# Nanobody substitutions at the surface of a YqcC-like protein

The binder covers a patch of a YqcC-like domain-containing protein from Gammaproteobacteria where two loops border helices carrying aromatic, aliphatic and charged side chains. It is a 123-residue nanobody. All structures and binding effects here are model predictions, and experiments might show something different.

Target sequence: MNKTYKVAAVLMDIEAELRSIGCWDLQAPPPEALRSEQPFAVDTLTFSQWLQFIFIPRMQFLIDQKQPLPNASGIAPMAEESFRGMQLPIKGLITALQTVDALLGSQSS

Starting binder sequence: EVQLVESGGGLVKPGGSLRLSCAASGFTISIYTMAWFRQAPGKEREFVSAILRYGSTDYARSVKGRFTISRDNAKNSLYLQMNSLRAEDTAVYYCAALSDYVGFRDEVAYNYWGQGTLVTVSS

Folding the sequences together gives this model.
């Protein structure tokens, strides 16, 4: 199985789950919000905005340009913390994020 | 100004233990991915361990079960407890900080680096 294909598929799942819980914004944040140097853009973006406007586009670009994917990620634990107490149906989102974390942690080299 | 300063390196016999410290200034480590890398003589710098913002940890296979990464947010410090040391653990150990949680095994992703502390495991 092609890891890149699997990652591309799970990015679609992440988008679908964000849409299903009402966390897919129609308007992009201001450009300066996207250039935050803080971890997870915690000073300018919500976690769902980081997924939509930073993570997914970055991964799509790497896939489209046939560039190496990042080695290791820890997105699912962050999602569990970011949505704590919001009473949203996030199980599908967490599953998709766990899948991408597993894919990026499984190194062929 | 951001600074990472490692300490605690030294000479230790095989099977021994050593605890490395990394004091951070100019930023708050609690919201970063923090990691240890090491560089043995004549080799490329390699990933040792990372601790993510919410406490998830990761280890290189060669050190898993022997090394423990931890942090003290009140002291703004990162630690590496190294047990059951072997000759192949001899290296300069570097503290590093990443403003992301993606790519944390990739040396090139890291934003800030310390100058390193030497660990020598020798009879």
């Amino acid at each position: 199985m092609n890891k890149t294909y699997k990652v591309a598929a799970v990015l679609m799942d992440i988008e679908a789950e964000l849409r299903s819980i009402g966390c897919w914004d129609l308007q992009a944040p201001p450009p300066e919000a996207l250039r935050s140097e803080q971890p997870f853009a915690v000073d300018t973006l919500t976690f769902s905005q980081w997924l939509q406007f930073i993570f997914i586009p970055r991964m799509q670009f790497l896939i489209d340009q046939k560039q190496p994917l990042p080695n290791a990620s820890g997105i699912a634990p962050m999602a569990e913390e970011s949505f704590r107490g919001m009473q949203l149906p996030i199980k599908g989102l967490i599953t998709a994020l766990q899948t991408v974390d597993a894919l990026l942690g499984s190194q062929s080299s | 100004e951001v600074q990472l300063v490692e300490s605690g390196g030294g000479l230790v016999k095989p099977g021994g233990s050593l605890r490395l410290s990394c004091a951070a200034s100019g930023f708050t480590i609690s919201i970063y991915t923090m990691a240890w890398f090491r560089q043995a003589p004549g080799k490329e710098r390699e990933f040792v361990s990372a601790i993510l913002r919410y406490g998830s940890t990761d280890y290189a296979r060669s050190v898993k079960g022997r090394f423990t990464i931890s942090r003290d947010n009140a002291k703004n410090s990162l630690y590496l407890q190294m047990n059951s040391l072997r000759a192949e653990d001899t290296a300069v150990y570097y503290c590093a900080a990443l403003s992301d949680y993606v790519g944390f095994r990739d040396e090139v992703a890291y934003n800030y680096w310390g100058q390193g502390t030497l660990v020598t495991v020798s009879s």

Numbering is sequential along each chain and follows no antibody scheme. Every substitution is in the binder, and each trial is compared with the parent, the best design so far.

## Trial 1: Asp100→Glu and Tyr101→Met

In CDR3, Asp100 forms a salt bridge with target Arg58. Tyr101 lies against target Phe40, Trp50, Gly74, Ile75 and Met78, with a backbone hydrogen bond to Gly74. Applied to the parent, the pair is predicted to be about binding-neutral and is not kept. Glu100 preserves the bridge, while Met101 retains tyrosine's contacts and adds target Phe47. Conserving charge and hydrophobic bulk may explain the tie.

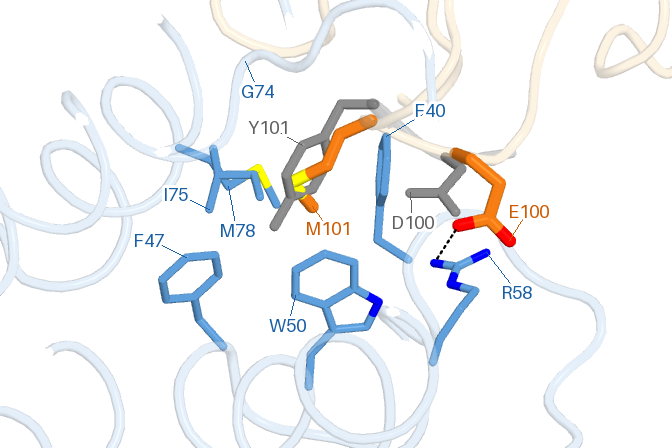
Asp100→Glu and Tyr101→Met near target Phe40, Trp50 and Arg58, with old side chains gray, new ones orange and target residues blue. Here and below, any dashes link polar atoms that lie close in one sampled model; the text follows the consensus of the predictions, so the two can differ.

## Trial 2: Tyr54→Arg and Gly103→Met

Tyr54 in CDR2 rests on target Met78 and Glu81, and Gly103 in CDR3 bonds backbone to backbone with target Ala72. The pair probably leaves the modelled binder holding the target less tightly. The variant cannot be placed reliably. Arginine may cover Met78 less well than a ring, or a side chain at 103 may crowd the backbone pairing.

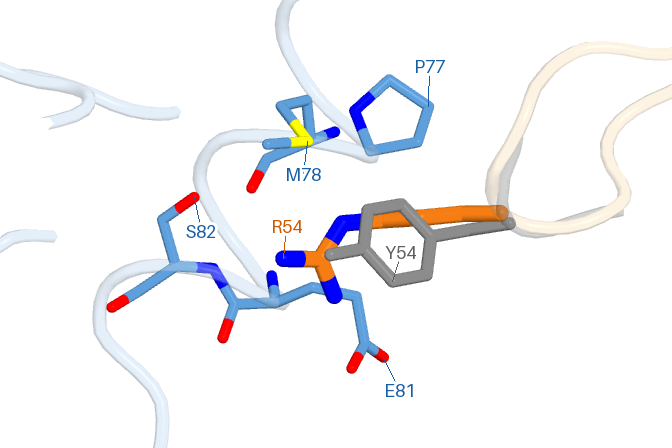
Tyr54→Arg, overlaid on the parent's pose, near target Met78 and Glu81.

## Trial 3: Leu52→Thr and Phe104→Glu

Leu52 in CDR2 touches target Gly74. Phe104 in CDR3 covers target Ala72 and Ser73 and shares a backbone bond with Asn71. With the parent as the baseline, the pair sharply lowers predicted affinity. No dependable pose emerges, but both substitutions remove nonpolar surface that probably shields this target loop.

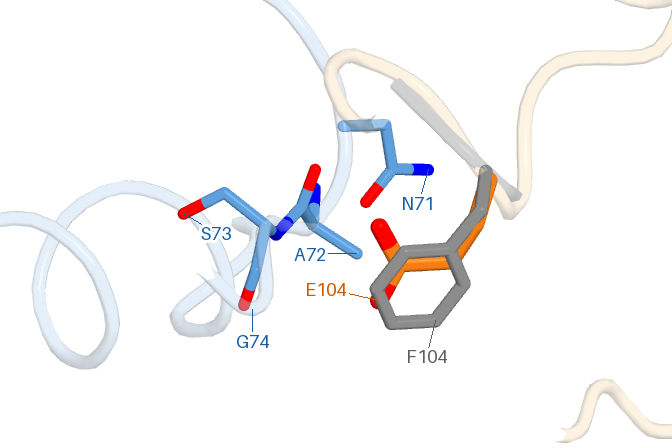
Phe104→Glu, overlaid on the parent's pose, beside target Ala72 and Ser73.

## Trial 4: Tyr32→Arg and Tyr101→Thr

Tyr32 in CDR1 leans on target Pro39, and Tyr101 sits among the hydrophobic residues around target Phe40. Summary for the pair: a large predicted setback. The new contacts are uncertain. Losing either ring could matter, as could placing a β-branched residue where the backbone meets target Gly74.

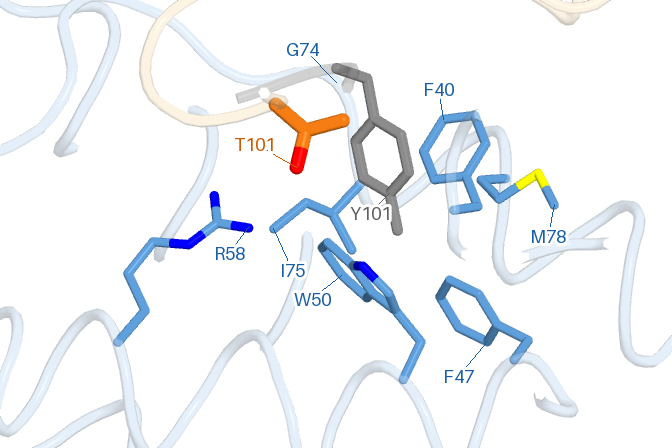
Tyr101→Thr, overlaid on the parent's pose, near target Phe40, Trp50 and Gly74.

## Trial 5: Asp100→Trp and Val102→Tyr

Asp100 pairs with target Arg58, while Val102 in CDR3 nestles against target Phe55, Pro70, Ser73 and Ile75. Applied to the parent, these substitutions strongly disfavor predicted binding. The pose is unresolved. Tryptophan cannot make the salt bridge, and two bulky aromatics may overfill the site.

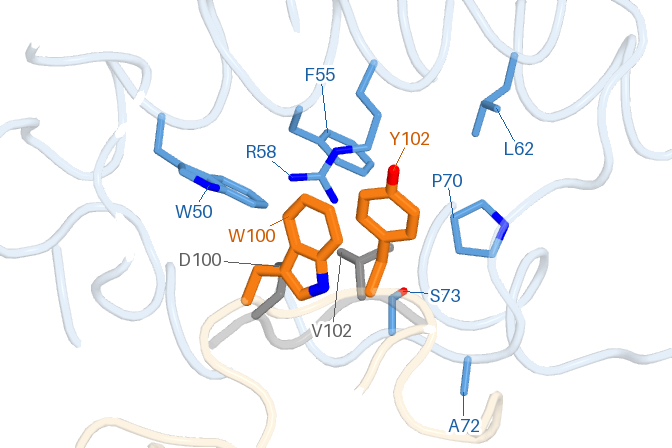
Asp100→Trp and Val102→Tyr, overlaid on the parent's pose, near target Trp50, Phe55 and Arg58.

## Trial 6: Ser99→Phe and Asp106→Gly

In CDR3, Ser99 touches target Pro39, and Asp106 hydrogen-bonds to the backbone of target Asn71. The pair is expected to leave the binder attached less tightly. No trustworthy placement results. Glycine removes the carboxylate and may loosen CDR3, while phenylalanine may fit poorly beside Pro39.

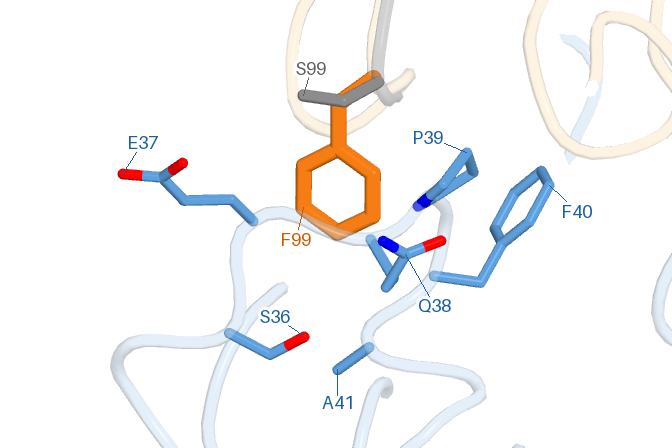
Ser99→Phe, overlaid on the parent's pose, near target Glu37 and Pro39.

## Trial 7: Tyr101→Met and Asp106→Thr

Tyr101 contacts the patch around target Phe40, and Asp106 holds target Asn71. Against the parent, the pair greatly lowers computed affinity. The contacts cannot be read reliably. Since Met101 is tolerated in trial 1, suspicion falls on losing Asp106, although that earlier variant also carries Glu100.

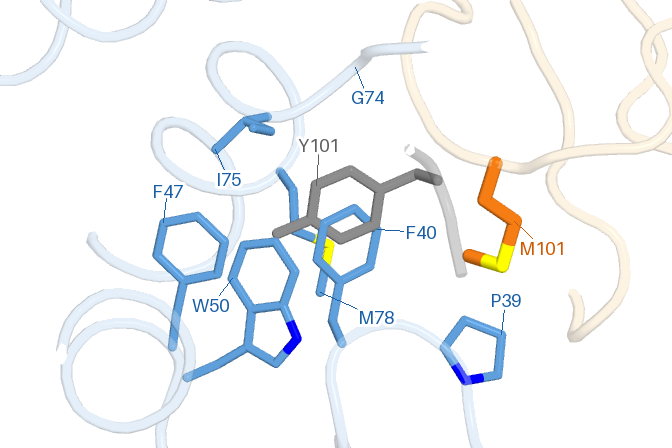
Tyr101→Met among target Phe40, Trp50 and Met78.

## Trial 8: Tyr32→Ile and Tyr54→Val

Tyr32 meets target Pro39, and Tyr54 meets target Met78 and Glu81. Summary for the pair: a roughly neutral change in predicted binding, so the starting design remains the parent. Ile32 only grazes target Phe40, while Val54 keeps both helix contacts and adds Pro77. Binder Tyr101 trades target Ile75 for Phe47. Neither replaced ring appears essential when nonpolar side chains stand in.

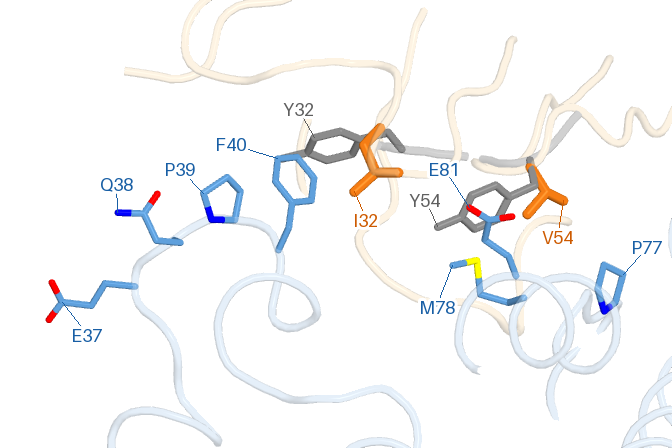
Tyr32→Ile and Tyr54→Val near target Pro39, Phe40, Pro77 and Met78.

## Trial 9: Tyr54→Phe and Tyr101→Asn

Tyr54 lies on target Met78 and Glu81, and Tyr101 spans target Phe40, Trp50, Gly74, Ile75 and Met78. Applied to the parent, the pair strongly favors predicted binding, and both substitutions are carried forward.

Phe54 adds target Pro77. Asn101 touches only Phe40 and Gly74, but keeps the backbone bond and adds a side-chain hydrogen bond to the Gly74 backbone. Binder Ser99 exchanges its Pro39 contact for a backbone bond with target Phe40, and binder Asp100 settles against Phe40 and Trp50. Binder Leu52 and Val102 lose touch with target Gly74 and Ser73, respectively. A smaller residue at 101 may let CDR3 seat more closely, though Phe54 could share the credit.

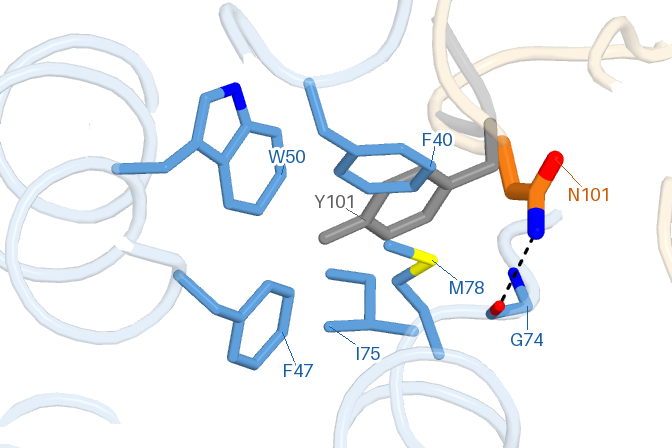
Tyr101→Asn near target Phe40, Trp50 and Gly74.

## Trial 10: Tyr32→Thr and Ser99→Lys

Tyr32 rests on target Pro39, and Ser99 now bonds to the backbone of target Phe40. The pair probably leaves the modelled binder holding on far less tightly. Its position is uncertain. Threonine may cover Pro39 poorly, or lysine may disturb the neighboring backbone bond.

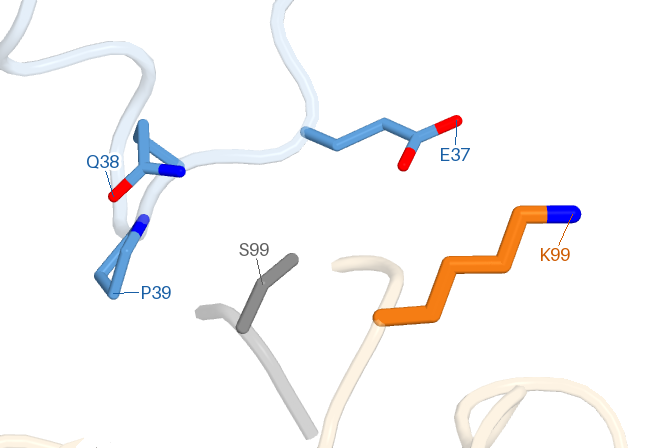
Ser99→Lys, overlaid on the parent's pose, beside target Glu37, Gln38 and Pro39.

## Trial 11: Asn101→Pro and Phe104→Tyr

Asn101 contacts target Phe40 and Gly74. Phe104 covers target Ala72 and Ser73, with backbone bonds to Asn71 and Ala72. With the parent as the baseline, the pair raises predicted affinity, and this variant becomes the parent.

Both positions keep these contacts, although asparagine's side-chain bond is gone. Binder Tyr112 gains a hydrogen bond to target Glu37, and Ser99 returns from target Phe40 to Pro39. Binder Asp100 and Val102 lose contact with target Phe40 and Trp50, respectively. Proline may stiffen CDR3 in a suitable shape, but its effect cannot be separated from tyrosine's.

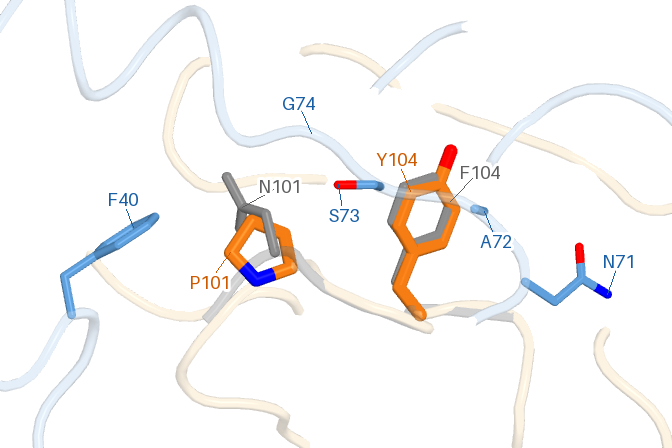
Asn101→Pro and Phe104→Tyr near target Phe40, Ala72 and Gly74.

## Trial 12: Leu52→Lys and Tyr104→Phe

In this parent, Leu52 touches target Gly74, and Tyr104 lies along target Asn71 to Ser73. Summary for the pair: a large computed setback. Lys52 finds no lasting contact, and Phe104 keeps its packing but loses the backbone bond to Ala72. Both changes plausibly weaken the hold on the same loop.

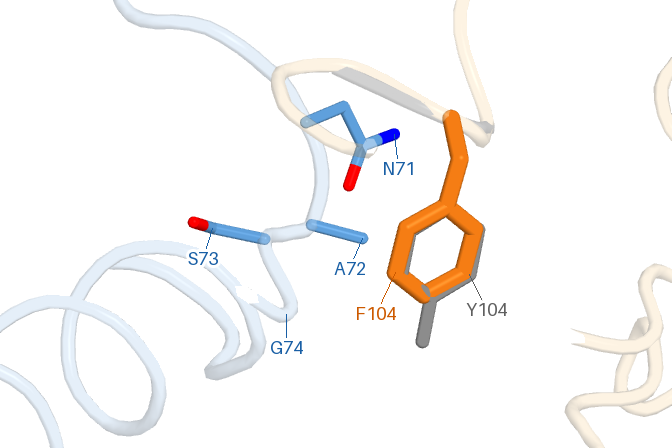
Tyr104→Phe beside target Asn71, Ala72 and Ser73.

## Trial 13: Gly103→Gln and Tyr104→Phe

Both old residues bond to the backbone of target Ala72, and Tyr104 also bonds to Asn71. Applied to the parent, the pair is predicted to disfavor binding heavily. No clear pose forms. As in trial 2, glycine's small size or backbone freedom may be needed, though neither trial isolates it.

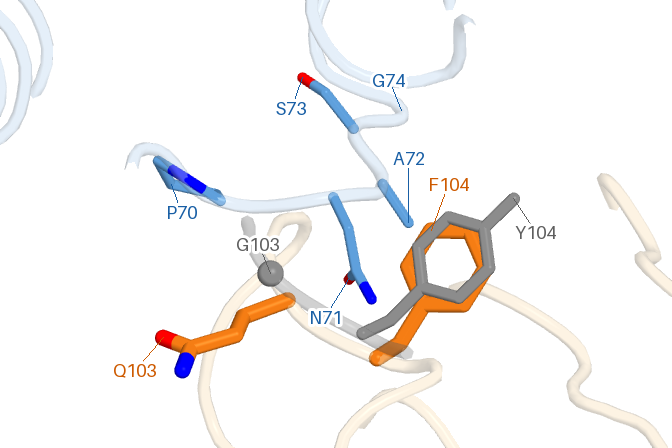
Gly103→Gln and Tyr104→Phe along target Pro70 to Gly74.

## Trial 14: Pro101→Phe and Arg105→Glu

Pro101 meets target Phe40 and Gly74. Arg105 in CDR3 lies against target Asn71 and Ala72, with a backbone bond to Asn71. The pair is expected to leave the binder bound far less tightly. The geometry is unresolved, so lost proline rigidity and the charge reversal both remain possible causes.

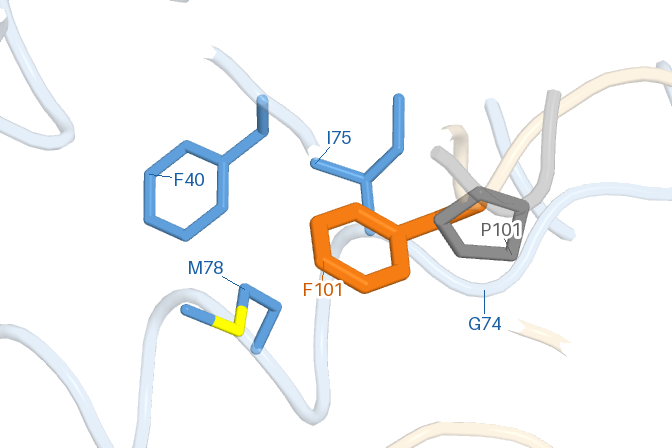
Pro101→Phe near target Phe40, Gly74 and Met78.

## Trial 15: Ser99→Arg and Val102→Ile

Ser99 touches target Pro39, and Val102 contacts target Phe55, Arg58, Pro70 and Ile75. Relative to the parent, the pair raises computed affinity, and both substitutions are carried forward.

Arg99 keeps Pro39 and reaches target Glu37, forming a salt bridge and a hydrogen bond to its backbone. Ile102 sits against target Trp50, Phe55 and Pro70. Binder Asp100 loses its bridge to target Arg58, and binder Tyr112 its bond to Glu37. The new charge pair and slightly larger hydrophobic side chain together seem to outweigh those losses.

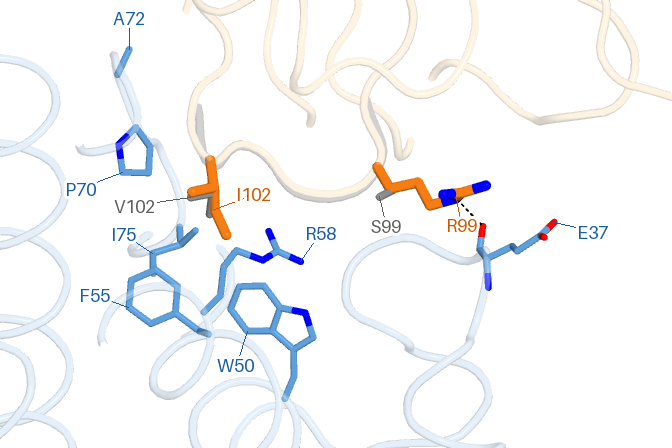
Ser99→Arg and Val102→Ile near target Glu37, Trp50, Phe55 and Pro70.

## Trial 16: Leu98→Ser and Pro101→Phe

Leu98 in CDR3 has no persistent target contact, while Pro101 touches target Phe40, Gly74 and Ile75. Summary for the pair: a major predicted setback. The variant has no reliable placement. Phe101 is again suspect, though Leu98 may support the loop from within the binder.

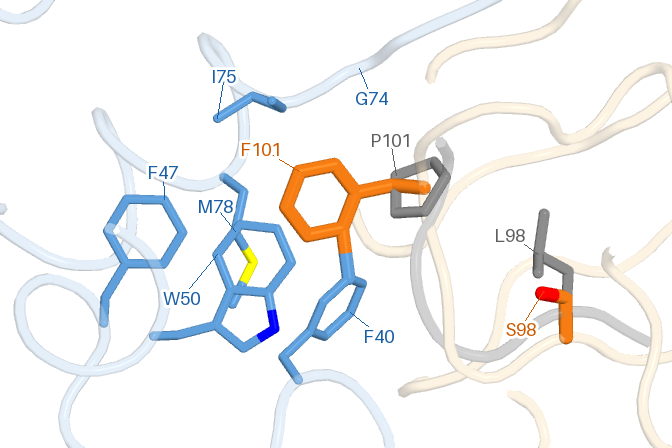
Leu98→Ser and Pro101→Phe, with target Phe40, Trp50 and Gly74.

## Trial 17: Pro101→Phe and Ile102→Val

Pro101 rests on target Phe40, Gly74 and Ile75, and Ile102 on target Trp50, Phe55 and Pro70. Applied to the parent, the pair strongly disfavors modelled binding. Despite its size, Phe101 loses Ile75, while Val102 trades Trp50 for Arg58 and Ile75. Binder Asp100 regains its Phe40 contact and Arg58 bridge, but loses hydrogen bonds to target Trp50 and the Phe40 backbone. The ring may displace this part of CDR3.

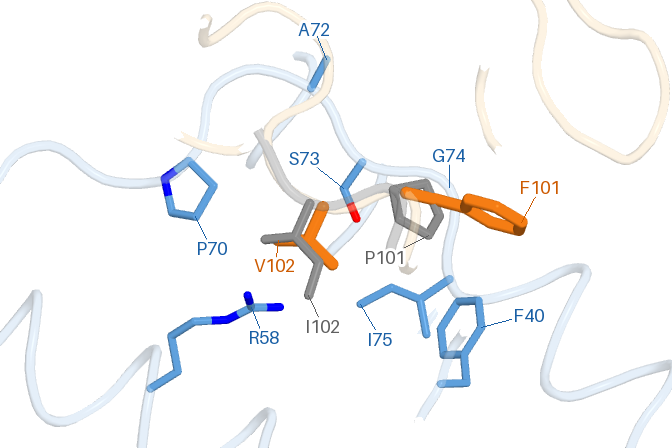
Pro101→Phe and Ile102→Val near target Phe40, Arg58 and Ile75.

## Trial 18: Tyr32→Asn and Tyr104→Leu

Tyr32 covers target Pro39, and Tyr104 covers target Ala72 and Ser73. The pair probably leaves the modelled binder gripping the target much less tightly. The new contacts cannot be assigned. Asparagine may be too polar for Pro39, and leucine may fit the loop less well than a flat ring.

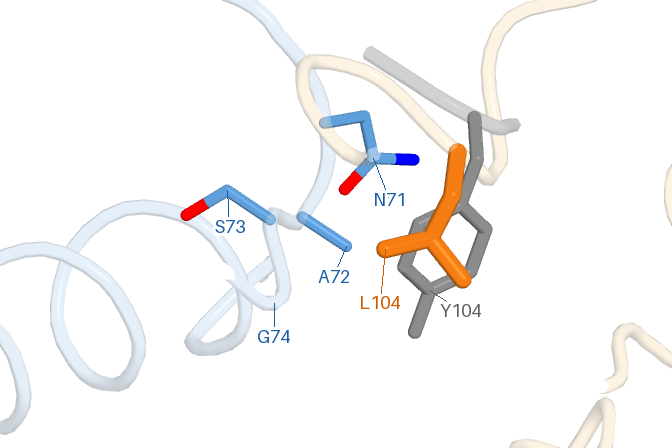
Tyr104→Leu beside target Asn71, Ala72 and Ser73.

## The resulting design

The best design comes from trial 15 and carries Tyr54→Phe, Ser99→Arg, Tyr101→Pro, Val102→Ile and Phe104→Tyr. Its predicted binding is far better than the starting design's, and its interface is modelled with confidence.

Final binder sequence: EVQLVESGGGLVKPGGSLRLSCAASGFTISIYTMAWFRQAPGKEREFVSAILRFGSTDYARSVKGRFTISRDNAKNSLYLQMNSLRAEDTAVYYCAALRDPIGYRDEVAYNYWGQGTLVTVSS

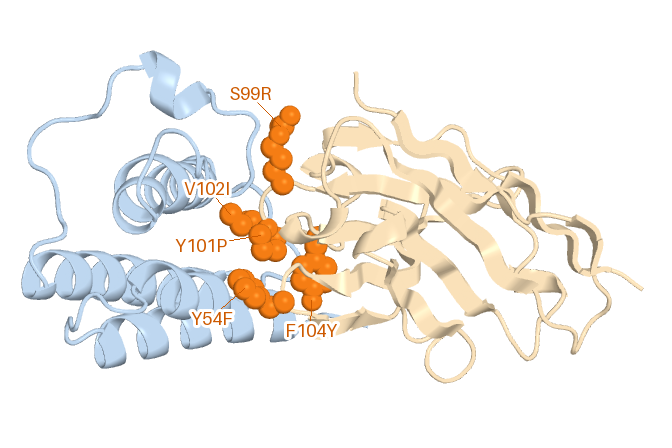
The final complex, with the target pale blue, the binder pale orange and side chains that differ from the start as orange spheres.

## What this target wants from a binder

The predictions favor an interface carried by CDR3, with binder residues 103 to 106 hydrogen-bonded to the backbone of target Asn71 and Ala72. The preferred run is Gly103, Tyr104, Arg105 and Asp106. Ahead of it, they favor arginine at 99 facing target Glu37, an acidic residue at 100 near Phe40 and Trp50, compact proline at 101 over Gly74, and aliphatic isoleucine at 102 against Trp50, Phe55 and Pro70.

At the edges, the predictions favor nonpolar surface at binder positions 32, 52 and 54, covering target Pro39, Gly74 and Met78, respectively.

Variants fare worse when they put small polar or charged residues at those edges, pair large aromatics at 100 and 102, replace Pro101 with phenylalanine, remove the ring at 104, or give up Gly103, Arg105 or Asp106. Because every trial changes two residues, each single-position preference remains an inference.